# A nanobody against an EssD-like domain

The starting design is a 123-residue nanobody that lays its CDR3 loop along a strand of its target, a type VII secretion system EssD-like domain-containing protein from Bacillaceae. Its other loops and part of its framework rest against a neighbouring helical surface.

Target sequence: MEVQKKTINELKQEFSLKSVGARETGKDLVGKVESGKQAKPEHIIKGEYRLKPNIKYNSNGYDYSTDGLGRINSAKGKLQLGEGNRNTTHQIKTGGEDRKQGDHGGHLIAHIFGGSGLVDNMVPMNGKLVNQGYYRQLEISWKTAIEAGQEVIVNVTPKYKGDSLRPTEFVVKYTIDGKEIRKRLDNP

Starting nanobody: QVQLQESGGGLVQAGDSLRLSCAASGRTRRIEVMGWFRQAPGKEREFVAASFWKPFYADSVKGRFTISRNNAKNTVYLQMNSLKPEDTAVYYCVAMVMTIEDDPDNSDIRGYWGQGTQVTVSS

Predicted structure:
């Protein structure tokens, strides 16, 4: 019924508000980069920062699907507190040339819920208004619910226009202790 | 449904100050974020400042620009001090607004842009 209220003070904690931290260092994209030689998952196209089209996959315990252009069109699962992997290169490469200035590679399932730091869990998001803005508020409300012992299940659906890799909006469906809530969020 | 009305742009000299205002009106439940972007001729629109849970600024304006917000009036302000010719741009107000829904279990958070106000800084 009621969407959990959001206040400015709910964001006093730093839920990876530095998703563009490599840019902030001014040193380049490797300042706080965690570089690893991990083999890429099979759902990521070898040698690219793109996903295979028309597949379903699991990443870090969450279920995803892609459309015919290899764009994520569903990210879902039961949220649990945890830590995901971080990869600055994937964050920067997400969306390719369809990124707008000031976009972040935004997690569909946040790092604090164990969401992957690879392109298999990221889309371009308006950095200040969406990734650090309203989407962050949703993530904080979900964290608070989990800390209060409630069950949170999410299904995030990025929506696209034309051939762009950048979503125009997100349909965010979730439950808190079975209570269904739906949000539609523009990605300006 | 939601309108953003900008004011305060104009022509000034380098070193001068200007204060931009943007008031939101229309059907709103709650304004989640208000802020400012700008677009210089031939360039992409770029972030300037946003008033969310704390103020955020682009590096190029830190220390010179101050964003503030009057929630009772649904108005955001951008105080621009020590203006430089490179600050010349159309400044756009933006807001992310929770709009009124017919279904209490559904809501939309929509992004609205103003028409823009020209700021020109001559040397």
């Amino acid at each position: 019924m009621e969407v959990q209220k959001k206040t400015i003070n709910e964001l006093k904690q730093e839920f990876s508000l530095k998703s563009v931290g490599a840019r902030e260092t001014g040193k380049d994209l490797v300042g706080k980069v965690e570089s690893g030689k991990q083999a890429k998952p099979e759902h990521i196209i070898k040698g690219e920062y793109r996903l295979k089209p028309n597949i379903k996959y699991n990443s870090n315990g969450y279920d995803y699907s892609t459309d015919g252009l290899g764009r994520i069109n569903s990210a879902k699962g039961k949220l649990q507190l945890g830590e995901g992997n971080r990869n600055t290169t994937h964050q920067i490469k997400t969306g390719g040339e369809d990124r707008k200035q000031g976009d972040h590679g935004g997690h569909l399932i946040a790092h604090i819920f164990g969401g992957s730091g690879l392109v298999d869990n990221m889309v371009p998001m308006n950095g200040k208004l969406v990734n650090q803005g309203y989407y962050r508020q949703l993530e904080i409300s979900w964290k608070t619910a989990i800390e209060a012992g409630q069950e949170v299940i999410v299904n995030v659906t990025p929506k696209y226009k034309g051939d762009s890799l950048r979503p125009t909006e997100f349909v965010v469906k979730y439950t808190i202790d079975g209570k269904e809530i739906r949000k539609r969020l523009d990605n300006p | 449904q939601v309108q953003l009305q900008e004011s305060g742009g104009g022509l000034v000299q380098a070193g001068d100050s200007l204060r931009l205002s943007c008031a939101a009106s229309g059907r709103t439940r709650r304004i989640e974020v208000m802020g400012w972007f700008r677009q210089a001729p031939g360039k992409e629109r770029e972030f300037v400042a946003a008033s969310f849970w704390k103020p955020f600024y682009a590096d190029s304006v830190k220390g010179r620009f101050t964003i503030s917000r009057n929630n009772a009036k649904n108005t955001v302000y951008l105080q621009m001090n020590s203006l430089k010719p490179e600050d010349t741009a159309v400044y756009y107000c933006v807001a992310m607004v929770m709009t009124i829904e017919d279904d209490p279990d559904n809501s939309d958070i929509r992004g609205y842009w103003g028409q823009g106000t020209q700021v020109t800084v001559s040397s």

Numbering runs sequentially along each chain, without an antibody scheme. Binder residues Asp105, Ser107 and Ile109 pair backbone to backbone with the target strand from Arg182 to Asp186, while the binder's Val33 and Phe37 meet target Leu129. All structures and effects on binding here come from a prediction model, with nothing measured at the bench. Each step alters the parent sequence, meaning the best design so far.

## Where CDR3 meets the strand

Binder Ile109 lies against target Tyr134 and Leu185. What happens when Ile109Leu moves the branch in its side chain? The variant is predicted to bind far better and becomes the parent sequence. Leucine keeps the same neighbours and backbone pairing, while the binder's Trp53 gains contact with target Gln137, and its Phe56 with target Gln132 and Gly133. The nanobody may settle better against the helical surface, though the local contacts hardly explain so large a gain.

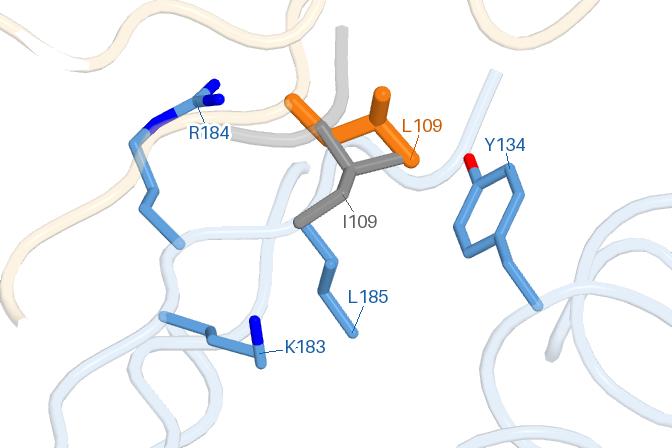
Ile109Leu beside target Tyr134 and Leu185, with the old side chain gray, the new one orange and target residues blue. Only one of the repeated predictions is pictured each time, with dashes for its possible hydrogen bonds; the discussion ignores those that don't recur across predictions.

Binder Ser107 pairs with the backbone of target Arg182 and Arg184, and binder Gly111 makes a backbone hydrogen bond to target Asp186. What do Ser107Thr and Gly111Ala do together? By the model, this design is more likely to bind, and both changes carry forward. The hydrogen bonds stay as they were. Threonine favors strands and alanine is less flexible than glycine, so the loop may be steadier, but neither change can be credited alone.

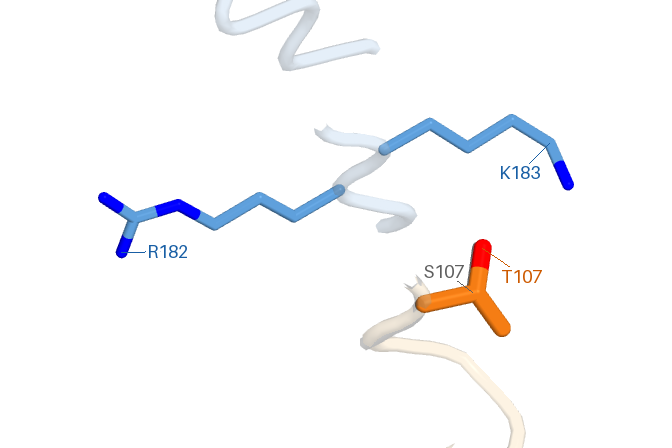
Ser107Thr beside target Arg182 and Lys183.

Binder Asn106 grazes target Arg182, and binder Asp108 forms a salt bridge with target Arg184. How does the pair Asn106Asp and Asp108Glu fare? It is predicted to bind far worse and is dropped. Yet Asp106 gains a salt bridge to Arg182, and Glu108 keeps the one to Arg184. These favorable-looking contacts leave the loss unexplained.

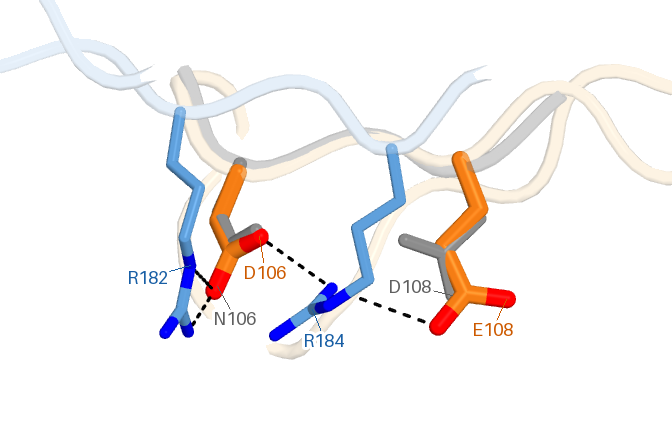
Asn106Asp and Asp108Glu near target Arg182 and Arg184, with the old binder laid onto the new pose.

What about Asn106Asp alone, at that same light contact with target Arg182? The model makes it less likely to bind, so the parent sequence stands. Aspartate rests against Arg182 without a salt bridge, and the pose shifts. The loss is smaller than in the previous step, which suggests that Asp108Glu added to the harm there.

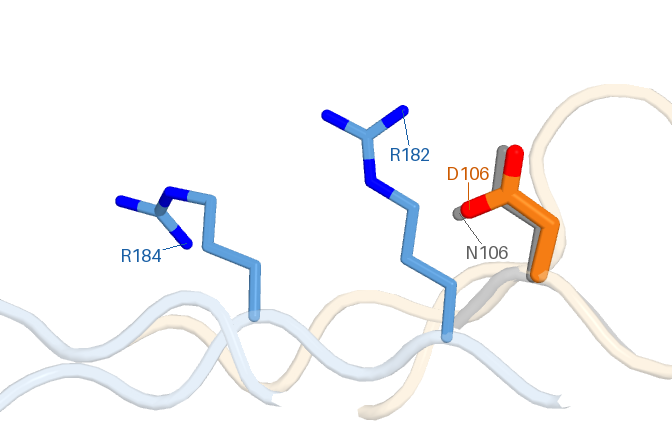
Asn106Asp beside target Arg182 and Arg184.

## The helical surface and the far end of CDR3

Binder Val33 touches target Leu129, while binder Leu109 sits against target Tyr134 and Leu185. What follows from Val33Ser combined with the reversal Leu109Ile? Predicted binding is about the same, and neither change is kept. Ser33 trades the Leu129 contact for a hydrogen bond to Tyr134, and Ile109 keeps leucine's partners. Given the first step, serine may be offsetting a cost of isoleucine, but this pair cannot establish that.

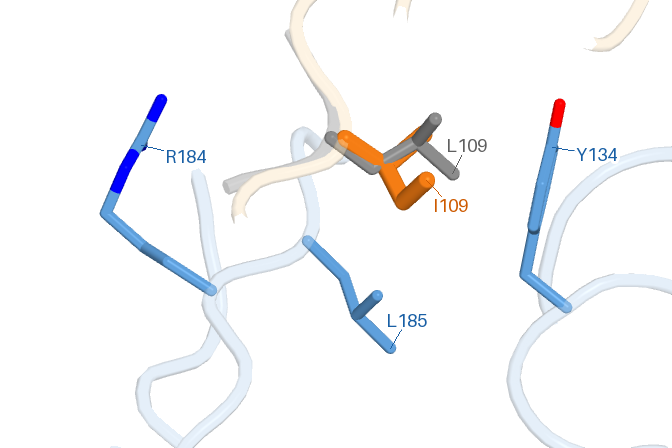
Leu109Ile near target Tyr134, Arg184 and Leu185, with the old binder laid onto the new pose.

In the parent sequence, CDR2 residue Asp59 forms a salt bridge with target Lys128. What does Asp59Pro do? The variant is far less likely to bind, by the model, and is set aside. Proline finds no lasting partner, and binder Val33 loses target Leu129. The missing charge and proline's constraint on the backbone are both plausible causes.

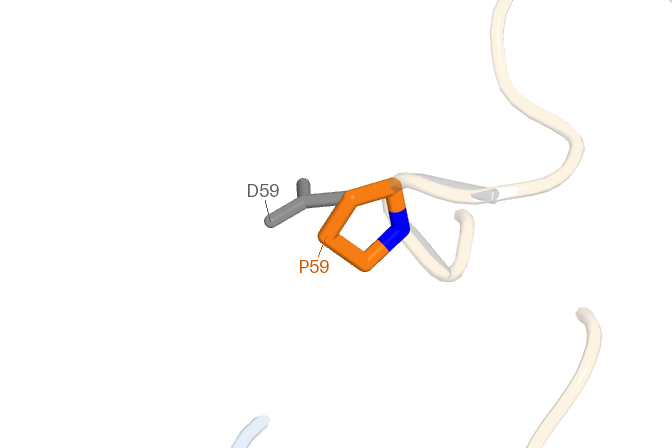
Asp59Pro, with the old binder laid onto the new pose and no target residue near enough to draw.

Binder Arg110 only brushes target Glu169, Arg184 and Asp186. How does Arg110Ile turn out? It is predicted to bind far worse, so arginine stays. The model cannot place this variant reliably, leaving no new contacts to read. Perhaps the two acidic target residues favor a positive charge nearby, even without close contact.

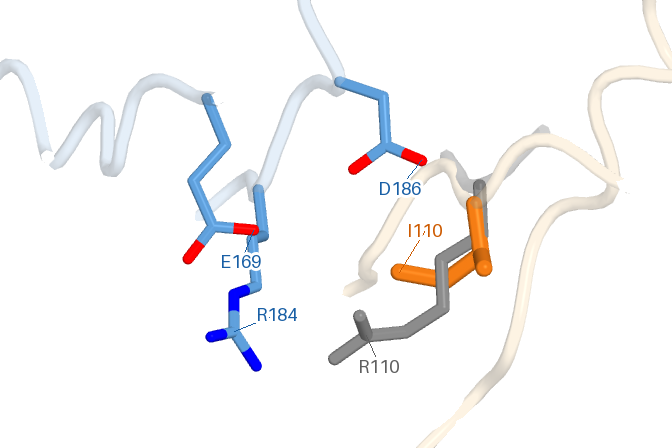
Arg110Ile near target Glu169, Arg184 and Asp186.

What if Asp59Leu and Arg110Tyr come together, replacing both the partner of target Lys128 and the arginine near target Glu169 and Asp186? By the model, binding is far less likely, and the pair is discarded. Again no dependable pose emerges. Both changes remove a charge that complements the target, but their shares of the loss cannot be separated.

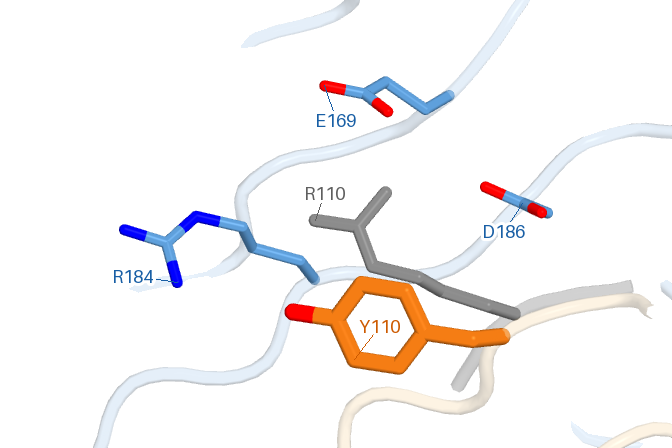
Arg110Tyr near target Glu169, Arg184 and Asp186, with the variant laid onto the earlier design's pose.

## Around the target's arginines and Tyr134

Binder Asn106 still makes only glancing contact with target Arg182. What does the nonpolar change Asn106Leu bring? This design is predicted to bind far worse and goes no further. Leucine does lie against Arg182, and binder Arg110 gains a salt bridge to target Asp186, so the contacts offer little explanation. With aspartate also disfavored, the position may prefer a neutral, polar side chain.

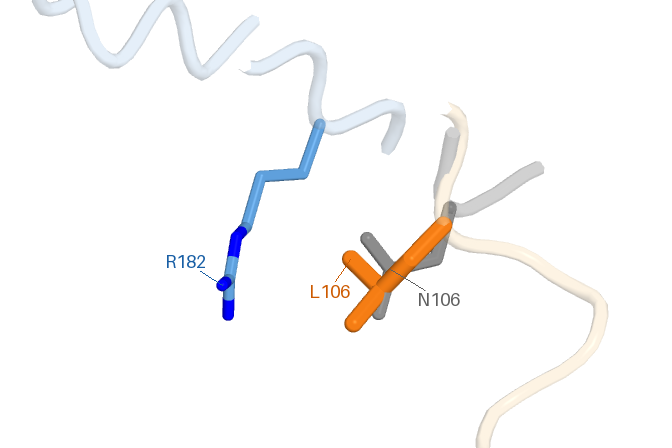
Asn106Leu beside target Arg182, with the old binder laid onto the new pose.

Binder Asp108 lies against target Arg184 and forms a salt bridge with it. What comes of Asp108Ser? The variant is predicted to bind better and becomes the parent sequence. Serine scarcely reaches Arg184, but binder Glu101 now forms salt bridges with target Arg182 and Arg184, and binder Asn106 hydrogen-bonds to the backbone of Arg182. A small, uncharged residue probably lets the rest of the loop engage these arginines more effectively.

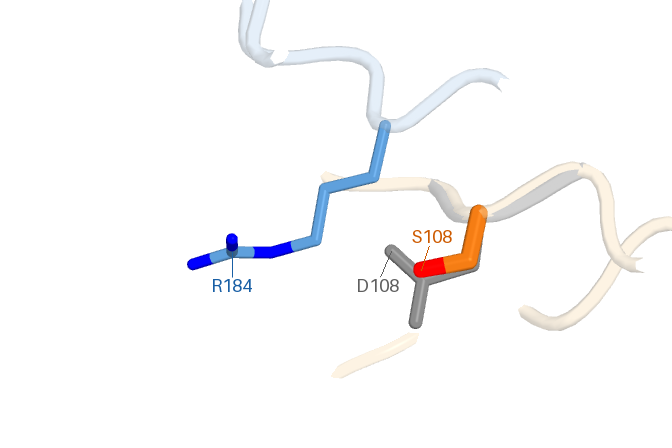
Asp108Ser beside target Arg184.

Over in CDR1, Val33 touches target Leu129. How does the larger side chain of Val33Phe fare? It leaves the design less likely to bind, by the model, and valine is retained. The ring reaches target Tyr134 as well as Leu129, but binder Met96 loses target Leu129 and Pro188, and binder Glu101 loses its bridge to target Arg182. The added bulk seems to displace useful neighbours.

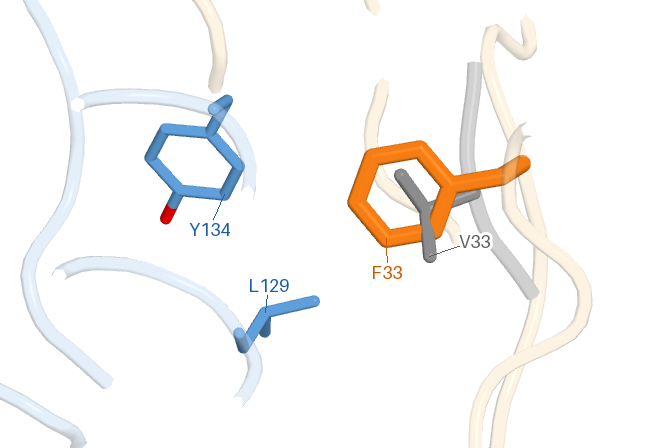
Val33Phe beside target Leu129 and Tyr134.

Binder Phe52 covers target Gly133, Tyr134 and Gln137, and binder Arg110 now forms salt bridges with target Glu169 and Asp186. What happens with Phe52Tyr and Arg110Ser together? Predicted binding is far worse, and the parent sequence stands. The pose moves, neither new residue holds a stable contact, and the binder's Val33 and Met96 come away from target Leu129. The lost arginine is a likely cause, although this step alone cannot assign blame.

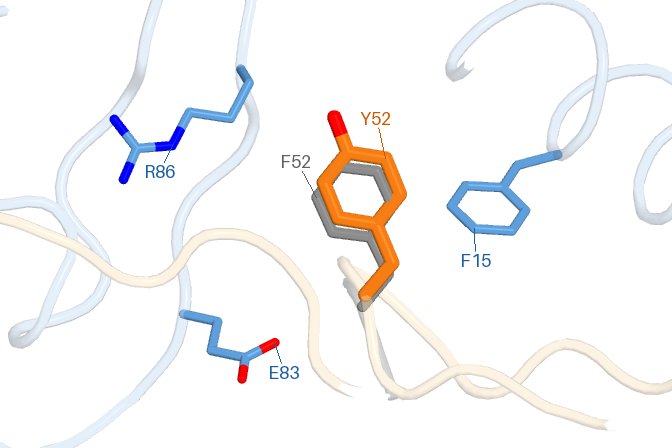
Phe52Tyr with target Phe15, Glu83 and Arg86, the old binder laid onto the new pose.

Binder Asn106 now rests on target Arg182 and hydrogen-bonds to its backbone. What is the effect of Asn106Tyr? The model finds the variant less likely to bind, and it is not kept. Tyrosine spreads over target Arg182, Lys183 and Arg184 but gives up the hydrogen bond, and binder Asp105 loses target Lys179 and Ile181. Asparagine's compact, neutral amide appears to suit this site better than charge or bulk does.

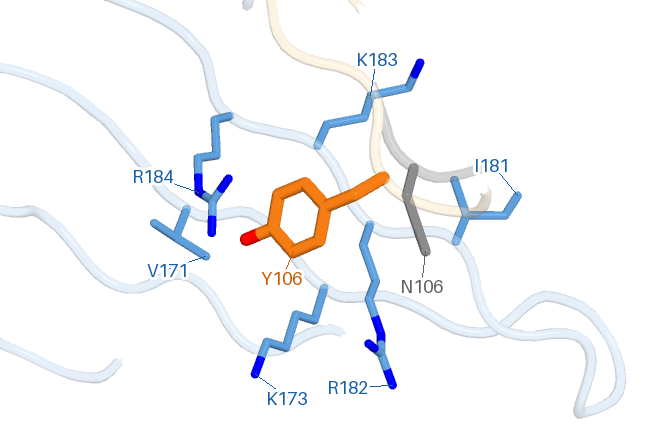
Asn106Tyr beside target Ile181, Arg182, Lys183 and Arg184.

Binder Asp59 pairs with target Lys128, and binder Arg110 with target Glu169 and Asp186. What happens when Asp59Asn and Arg110Gln put amides in both places? The design is predicted to bind far worse, and both charged residues stay. No trustworthy pose is found. Polarity alone apparently cannot replace charge at one or both of these sites.

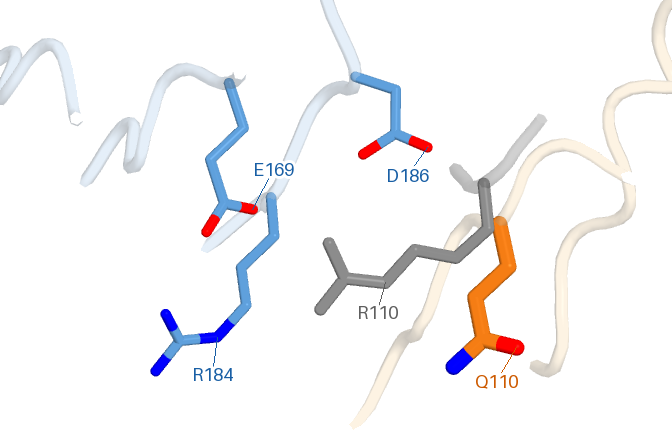
Arg110Gln near target Glu169, Arg184 and Asp186, with the variant laid onto the earlier design's pose.

## The aromatic residues of CDR2

Binder Trp53 lies over target Gly133 and Gln137. What does the smaller ring of Trp53Tyr do? The variant is about as likely to bind, by the model, and the parent sequence is retained. Tyrosine keeps Gln137 but not Gly133, and binder Asn106 loses its hydrogen bond to target Arg182. Neither that bond nor tryptophan's full size seems indispensable.

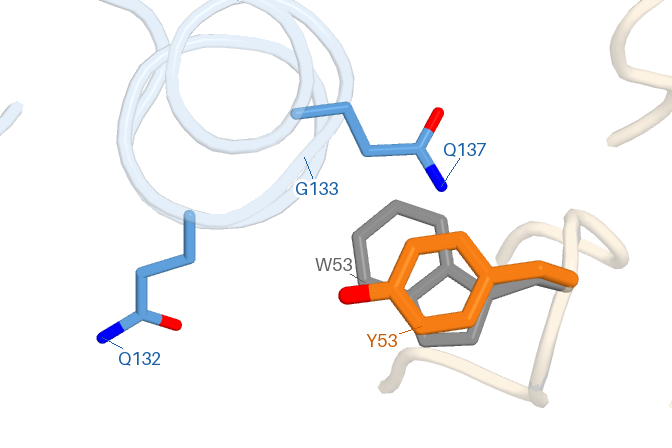
Trp53Tyr near target Gln132, Gly133 and Gln137.

And Phe52Tyr by itself, where phenylalanine covers target Gly133, Tyr134 and Gln137? Predicted binding is essentially unchanged, and phenylalanine stays. Tyrosine keeps the same contacts, so its hydroxyl appears to be tolerated. This points to Arg110Ser as the main source of the loss when the two came together.

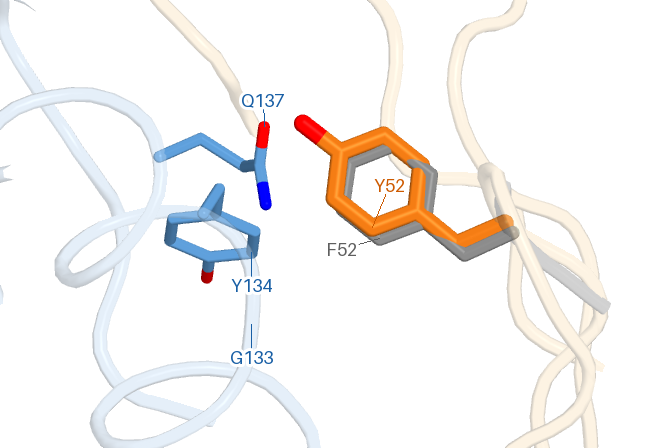
Phe52Tyr beside target Gly133, Tyr134 and Gln137.

Binder Phe56 sits against target Lys128, Gln132 and Gly133. Where does Phe56Arg lead? It is predicted to bind worse and is rejected. Arginine exchanges that packing for a hydrogen bond to the backbone of Gln132, and binder Val33 loses target Leu129. A flat ring probably covers this surface better than a flexible, positively charged chain beside a lysine.

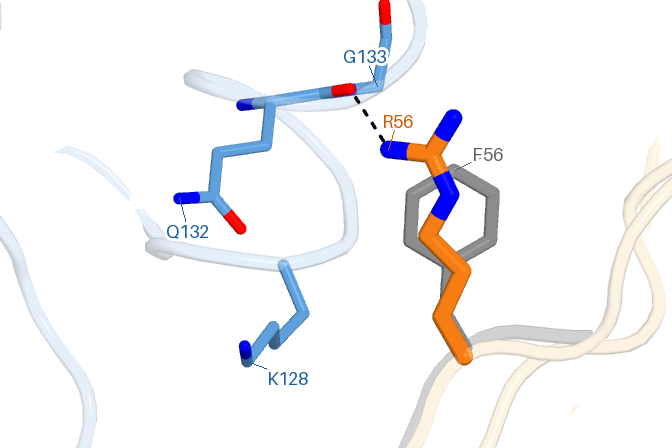
Phe56Arg near target Lys128, Gln132 and Gly133.

## The interface as a whole

The best design carries Ser107Thr, Asp108Ser, Ile109Leu and Gly111Ala. It is predicted to bind far better than the starting nanobody, and its interface is modelled with confidence.

Final nanobody: QVQLQESGGGLVQAGDSLRLSCAASGRTRRIEVMGWFRQAPGKEREFVAASFWKPFYADSVKGRFTISRNNAKNTVYLQMNSLKPEDTAVYYCVAMVMTIEDDPDNTSLRAYWGQGTQVTVSS

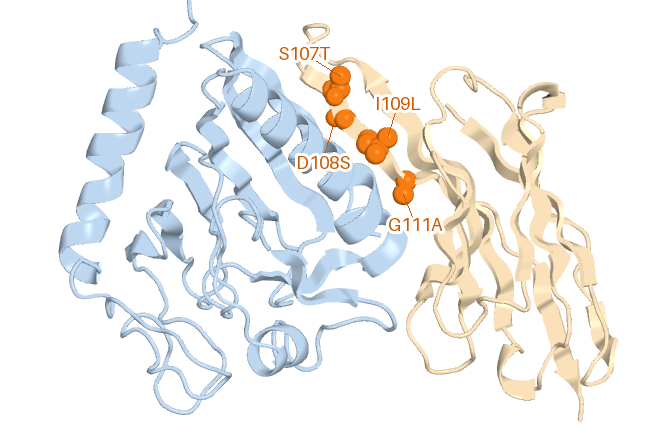
The final complex, with the target pale blue, the binder pale orange and side chains that differ from the start as orange spheres.

What, then, does this target want? The predictions favor a CDR3 that pairs with the target backbone from Arg182 to Asp186, with leucine at binder position 109 against target Tyr134 and Leu185. Along that loop they favor asparagine at 106, a small neutral serine at 108, and Thr107 and Ala111 taken as a pair. They also favor well-placed charges: binder Arg110 facing target Glu169 and Asp186, binder Asp59 facing target Lys128, and the binder's acidic Glu101, Asp102 and Asp105 beside the strand's basic residues.

Against the helical surface, the predictions favor a compact residue at binder position 33 and aromatic rings at 52, 53 and 56, with tyrosine acceptable at 52 or 53. They argue against removing the charge at 59 or 110, adding bulk at 33, putting arginine at 56, or giving 106 an acidic or large nonpolar side chain, even when the new residue itself touches more of the target.